Biochemist: The target is a DUF695 domain-containing protein from Atheliaceae.

Target sequence: MSFDPLPEHLMPVPGTRILPPVLHYGYAVPLDRIMSLDVLRPTPKRASPSTFLIARTVRQASEWLQENVFKARVVTATVMDDQAKFVFSLYTNYTAEERNGRADVCAVEEKVRDWLSTEGVDMEAKWYVDGDDWYWRWATASR

Starting minibinder: MKELIEEIIFLIVSGDYEELPKFIKENKEDVIKLIDRLKDFIKKNPGSFSVRKIKKLLRFIKKFLDEVQ

In silico complex, binder last:
């Protein structure tokens, strides 16, 4: 599930008792391109690998990209979407006021976009629902 | 079934707790079938990455259906 733009009611409001879901602003990880990276030695090409193996492979690829291509830290988040499983996350609805427009964040986005373009992937950033924190939570724990 | 899941998740994400119970009750027969399919998926695929997410979804659905297991 993704949004463009982020609905305003999903922005956290300081002092509220109910916390909105986490949403990531960023770029969907192109699984086909990740699985084709020469550095990923054990790549199951024709098998339908378990979601667990896919997650491990994406983590390994993300670490390699950060060290060798992005030359920067890039958050890779699991998301709740029909097509995208993972997102290169620039910031969330909880950090957007602090991070949006910052020079370091813009530099990271440029590096991610450059790599995606090199891979022949033309996409715009979107807001993706977090795979774990996808529901509203109470600030006061109660059972 | 895919559309049913997507609408339920959308209502949860949006925090529309006035419409979520209405939608579940209006689609009660299909929601019961969905619950059975999700339970079967968990049983057949216990190591799947999706199991944790599906269990949480079942918990939400169960809250709005008294007769749901």
């Amino acid at each position: 599930m993704s949004f463009d733009p982020l609905p305003e009611h999903l922005m956290p409001v300081p002092g509220t008792r109910i916390l909105p879901p986490v949403l990531h602003y960023g770029y969907a990880v192109p699984l086909d391109r990740i699985m084709s990276l020469d550095v990923l030695r054990p790549t199951p090409k024709r098998a339908s690998p378990s979601t667990f193996l896919i997650a491990r492979t994406v983590r390994q690829a993300s670490e390699w990209l950060q060290e060798n291509v992005f030359k920067a830290r890039v958050v890779t988040a699991t998301v709740m979407d029909d097509q995208a499983k993972f997102v290169f996350s620039l910031y969330t609805n909880y950090t957007a006021e602090e991070r949006n427009g910052r020079a370091d964040v813009c530099a990271v986005e440029e590096k991610v976009r450059d790599w995606l373009s090199t891979e022949g992937v033309d996409m715009e950033a979107k807001w993706y629902v977090d795979g774990d924190d996808w529901y509203w939570r109470w600030a006061t724990a109660s059972r | 079934m895919k559309e049913l899941i997507e609408e339920i998740i959308f209502l949860i994400v949006s925090g529309d707790y006035e419409e979520l119970p209405k939608f579940i009750k209006e689609n009660k027969e299909d929601v019961i079938k969905l619950i059975d399919r999700l339970k079967d998926f968990i049983k057949k695929n216990p190591g799947s990455f999706s199991v944790r997410k599906i269990k949480k979804l079942l918990r939400f659905i169960k809250k709005f259906l008294d007769e749901v297991q």

Structural biologist: Every structure and binding outcome we discuss is computed, not measured.

Biochemist: What does the first round, K56A/F60Y in the binder's third helix, do?

Structural biologist: It is predicted to be deleterious. In the parent sequence, Lys56 lies against the target's Trp134 and Tyr135, and Phe60 against Tyr135. The mutant cannot be placed reliably. Alanine may leave those rings uncovered, but the added hydroxyl could also matter.

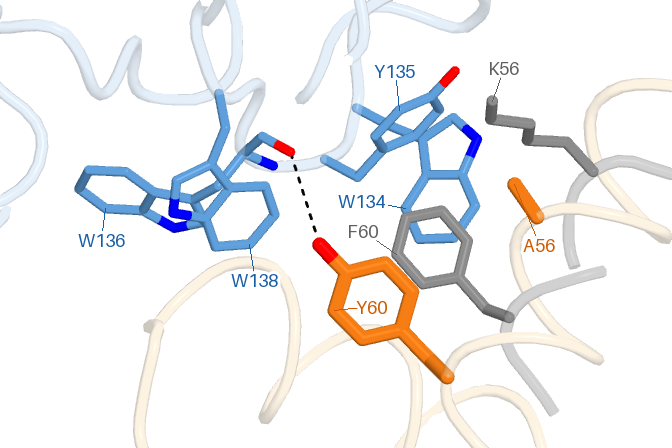
K56A/F60Y near target Trp134 and Tyr135, with old side chains gray, new ones orange and target residues blue. Only one of the repeated predictions is pictured each time, with dashes for its possible hydrogen bonds; the discussion ignores those that don't recur across predictions.

Biochemist: And E6L/V13L/Y17F, in the first two helices?

Structural biologist: That is expected to reduce affinity sharply, again with no dependable binding mode. Binder Glu6 sits near the target's Asp82 and Tyr17 only grazes Trp136, whereas Val13 nestles among Met1, Phe3, Val129 and Trp134. Leucine may be too big there, though it isn't tested alone.

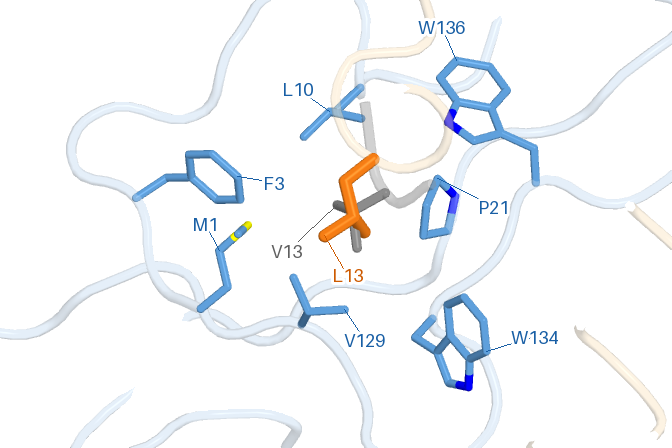
V13L amid target Met1, Phe3, Val129 and Trp134.

Biochemist: What about S14M/K56M?

Structural biologist: The pair is predicted to be beneficial and is carried forward. In the first helix, Met14 keeps serine's backbone hydrogen bond to the target's His9 and also reaches its Phe3 and Leu10. Met56 covers Trp134 and Tyr135 as lysine does, without the charge. Extra nonpolar contact plausibly helps, but neither mutation can claim sole credit.

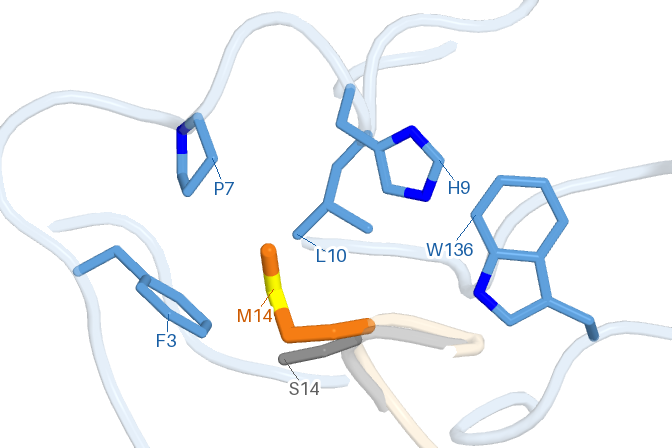
S14M beside target Phe3, His9 and Leu10.

Biochemist: Suppose we reverse a charge with E6K.

Structural biologist: The prediction is neutral, so Glu6 stays. Lys6 replaces a like-charge encounter with a salt bridge to the target's Asp82, while binder Lys2 loses its own bridge to that residue.

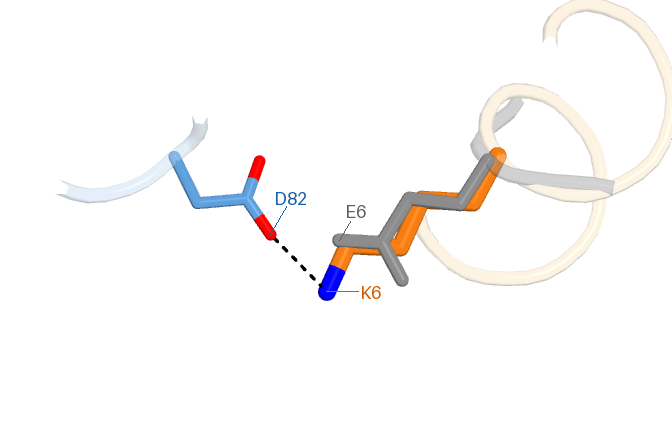
E6K next to target Asp82.

Biochemist: How does I9Q/F10Y/K53R fare?

Structural biologist: It is expected to enhance affinity and becomes the parent sequence. Gln9 retains isoleucine's contacts with the target's Met80 and Trp134 but gives up Met1. Tyr10 still rests on Met1 and Phe3, and Arg53, in the third helix, on Met80 and Trp134. Binder Phe49 also picks up the target's Ile54. These modest shifts don't reveal which mutation matters.

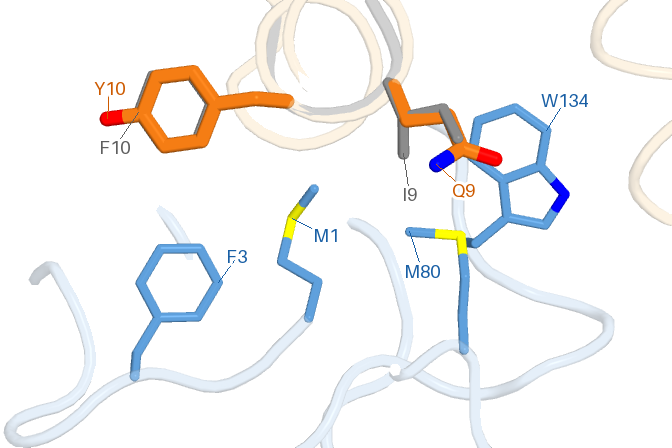
I9Q/F10Y with target Met1, Phe3, Met80 and Trp134.

Biochemist: What happens with R53A?

Structural biologist: It is expected to hurt. Ala53 still touches the target's Trp134 but cannot reach Met80, and binder Gln9 loses Trp134. Arginine's long chain probably bridges the two target residues and may support its neighbor.

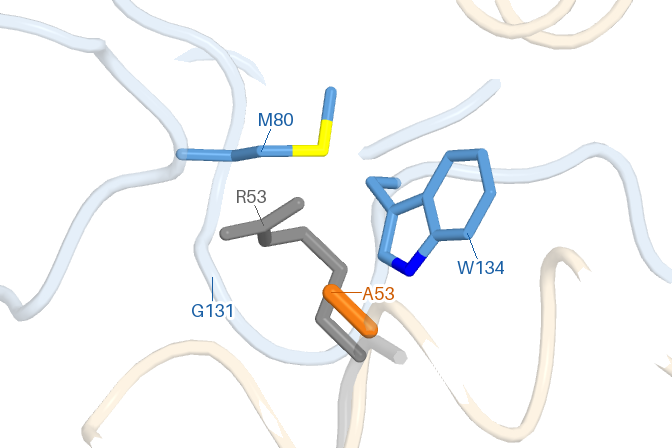
R53A near target Met80 and Trp134.

Biochemist: And an aromatic there, R53F?

Structural biologist: That too is predicted to be deleterious, so Arg53 remains. Phenylalanine meets the same target residues, Met80 and Trp134, so the contacts don't explain it. Perhaps the site prefers a flexible chain with a charged tip.

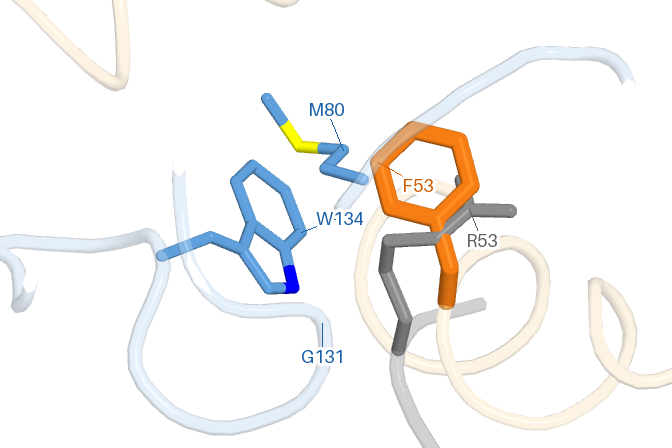
R53F against target Met80 and Trp134.

Biochemist: What does E6Y/F49H/R52Y bring?

Structural biologist: It is expected to hurt badly. Tyr6 gains the target's Met1, but Tyr52 merely leans on Asp132, where arginine forms a salt bridge. In the binder's loop, His49 trades phenylalanine's contacts with the target's Ile54, Ala55 and Phe86 for Lys85 and a backbone hydrogen bond to Thr51. Binder Arg53 and Leu57 both lose Trp134. The missing charge pair and weaker nonpolar packing are both plausible causes.

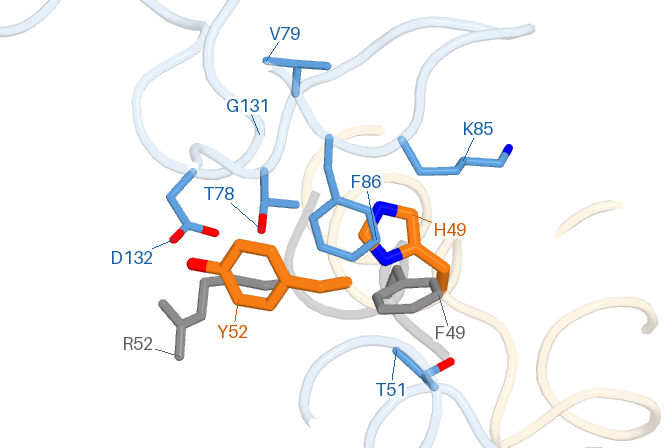
F49H/R52Y with target Thr51, Lys85, Phe86 and Asp132.

Biochemist: How about E6K/F49L?

Structural biologist: No real change in affinity is expected, and the parent sequence stands. Lys6 again pairs with the target's Asp82. Leu49 holds Thr51 and Phe86 but lets go of Ile54 and Ala55, while binder Gln9 loses Trp134. A smaller hydrophobe seems tolerable, though gains and losses could be cancelling.

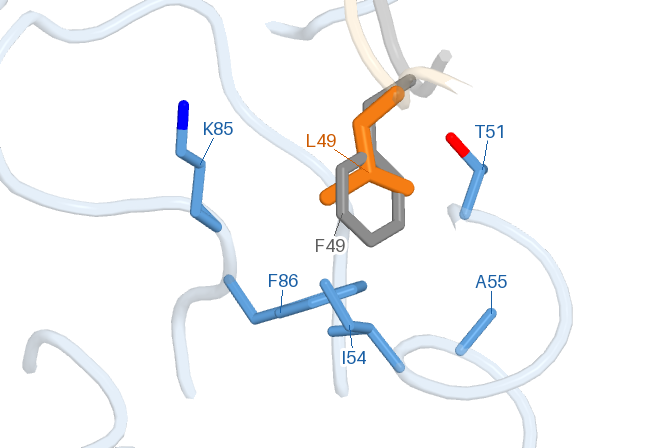
F49L near target Thr51, Ile54, Ala55 and Phe86.

Biochemist: What of P21R, in the binder's second helix?

Structural biologist: It is predicted to be beneficial, and we keep it. Neither residue makes lasting contact with the target, so the interface offers no explanation. Proline lacks a backbone amide hydrogen, and replacing it might steady the helix.

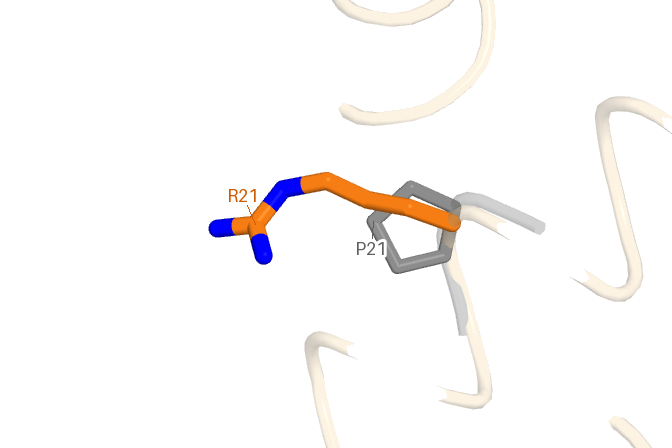
P21R, with no target residue near enough to show.

Biochemist: Where does S48Y/R53L/L57D leave us?

Structural biologist: With lower expected affinity, so it is dropped. Tyr48, like serine, only brushes the target's Thr51. Leu53 keeps Met80 but loses Trp134, as does binder Val13. Asp57 puts a carboxylate against Trp134 in place of leucine, probably a poor match for that ring, although its effect isn't isolated.

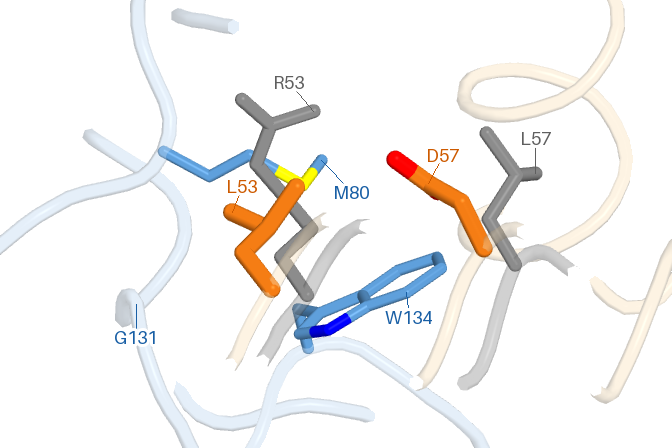
R53L/L57D beside target Met80 and Trp134.

Biochemist: And E6K/I42V?

Structural biologist: This is predicted to be neutral and isn't adopted. Position 42, in the second helix, has no stable target contact either way. Lys6 bridges to the target's Asp82 once more, suggesting that this charge pair adds little, perhaps because water competes for it.

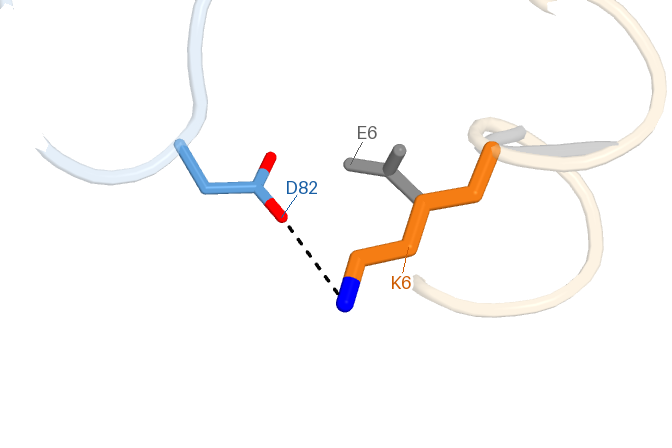
E6K facing target Asp82.

Biochemist: What about E7Q/D40R/R59K, one in each helix?

Structural biologist: They are expected neither to help nor to hurt, and the parent sequence is retained. None of these positions engages the target consistently before or after, which may be why the added positive charge goes unnoticed.

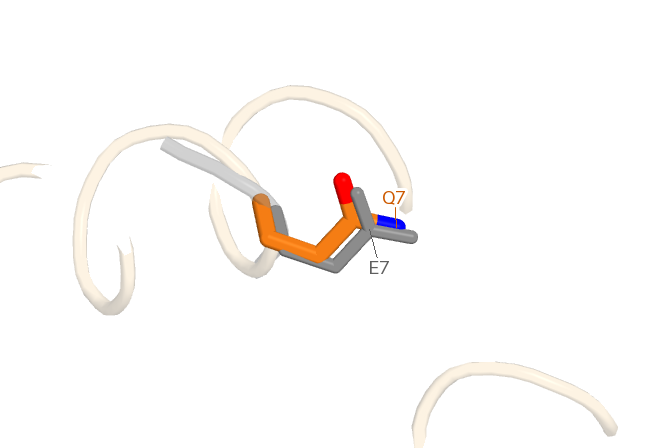
E7Q, with no target residue close by.

Biochemist: And E7Q/F49L?

Structural biologist: Neutral is the prediction, so neither is kept. Gln7 stays clear of the interface, and Leu49 preserves the target's Thr51 and Phe86 while losing Ile54. Leucine seems an adequate substitute even without Lys6.

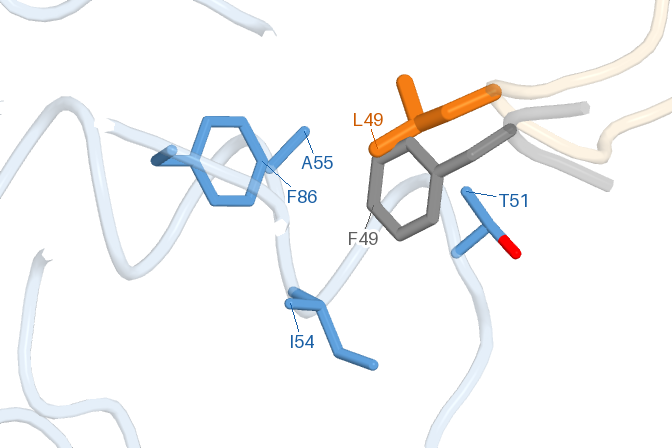
F49L alongside target Thr51, Ile54 and Phe86.

Biochemist: What does M56Y do?

Structural biologist: It is expected to reduce affinity, so methionine stays. Met56 spans the target's Trp134 and Tyr135, whereas Tyr56 reaches only Tyr135, and binder Val13 loses Trp134 too. A rigid ring probably fits here less well than a long, pliable chain.

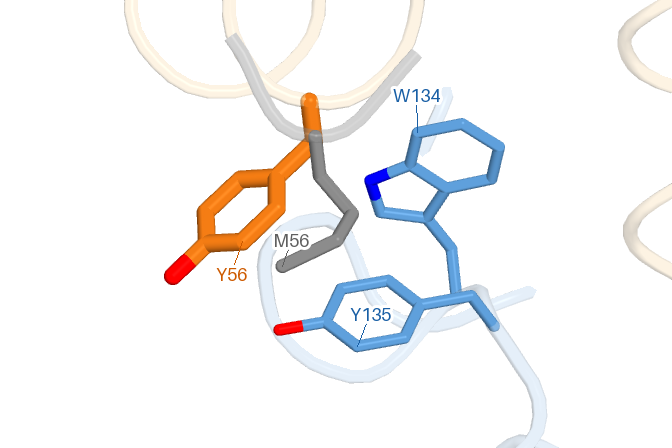
M56Y next to target Trp134 and Tyr135.

Biochemist: And E19K, in the second helix?

Structural biologist: It is predicted to be neutral and is set aside. Neither glutamate nor lysine holds a target contact, consistent with charge mattering little there.

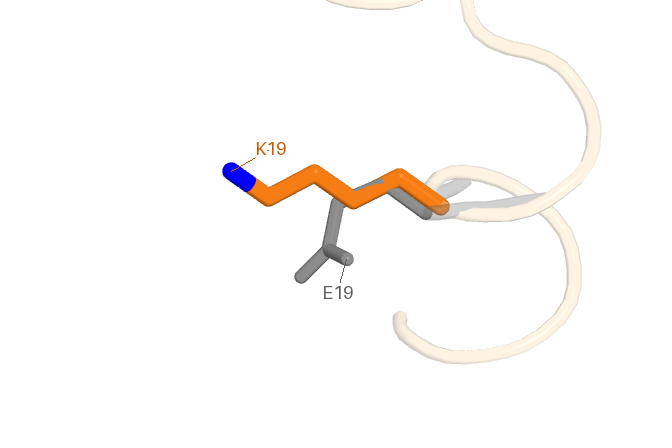
E19K, with no target residue within range.

Biochemist: Which design comes out best overall?

Structural biologist: The one carrying I9Q/F10Y/S14M/P21R/K53R/K56M. It is predicted to bind far better than the start, with a confidently modelled interface.

Its sequence is: MKELIEEIQYLIVMGDYEELRKFIKENKEDVIKLIDRLKDFIKKNPGSFSVRRIKMLLRFIKKFLDEVQ

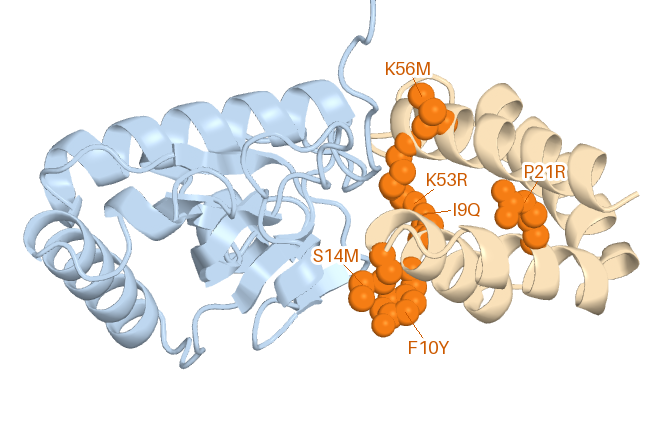
The final complex, with the target pale blue, the binder pale orange and the mutated side chains as orange spheres.

Biochemist: So what does this target want from a binder?

Structural biologist: The predictions favor close coverage of its Trp134 and Tyr135, supplied by binder Gln9, Ile12, Val13, Arg53, Met56, Leu57 and Phe60. They prefer long, flexible side chains at 53 and 56: arginine reaching from Trp134 to Met80, and methionine lying across both rings.

In the first helix, the favored design sets Tyr10, a compact Val13 and Met14 against the target's nonpolar patch around Phe3, with backbone hydrogen bonds from Val13 to Trp136 and from Met14 to His9. It also has a hydrophobe at 49, phenylalanine or leucine, against the target's Thr51 and Phe86, and Arg52 paired with Asp132. Away from the interface, arginine is preferred to proline at 21, while a salt bridge from position 6 brings no predicted gain.

The predictions argue against alanine or phenylalanine at 53 and tyrosine at 56. More tentatively, since these appear only in combinations, they disfavor leucine at 13 or 53, histidine at 49, tyrosine at 52 or 60, alanine at 56 and aspartate at 57.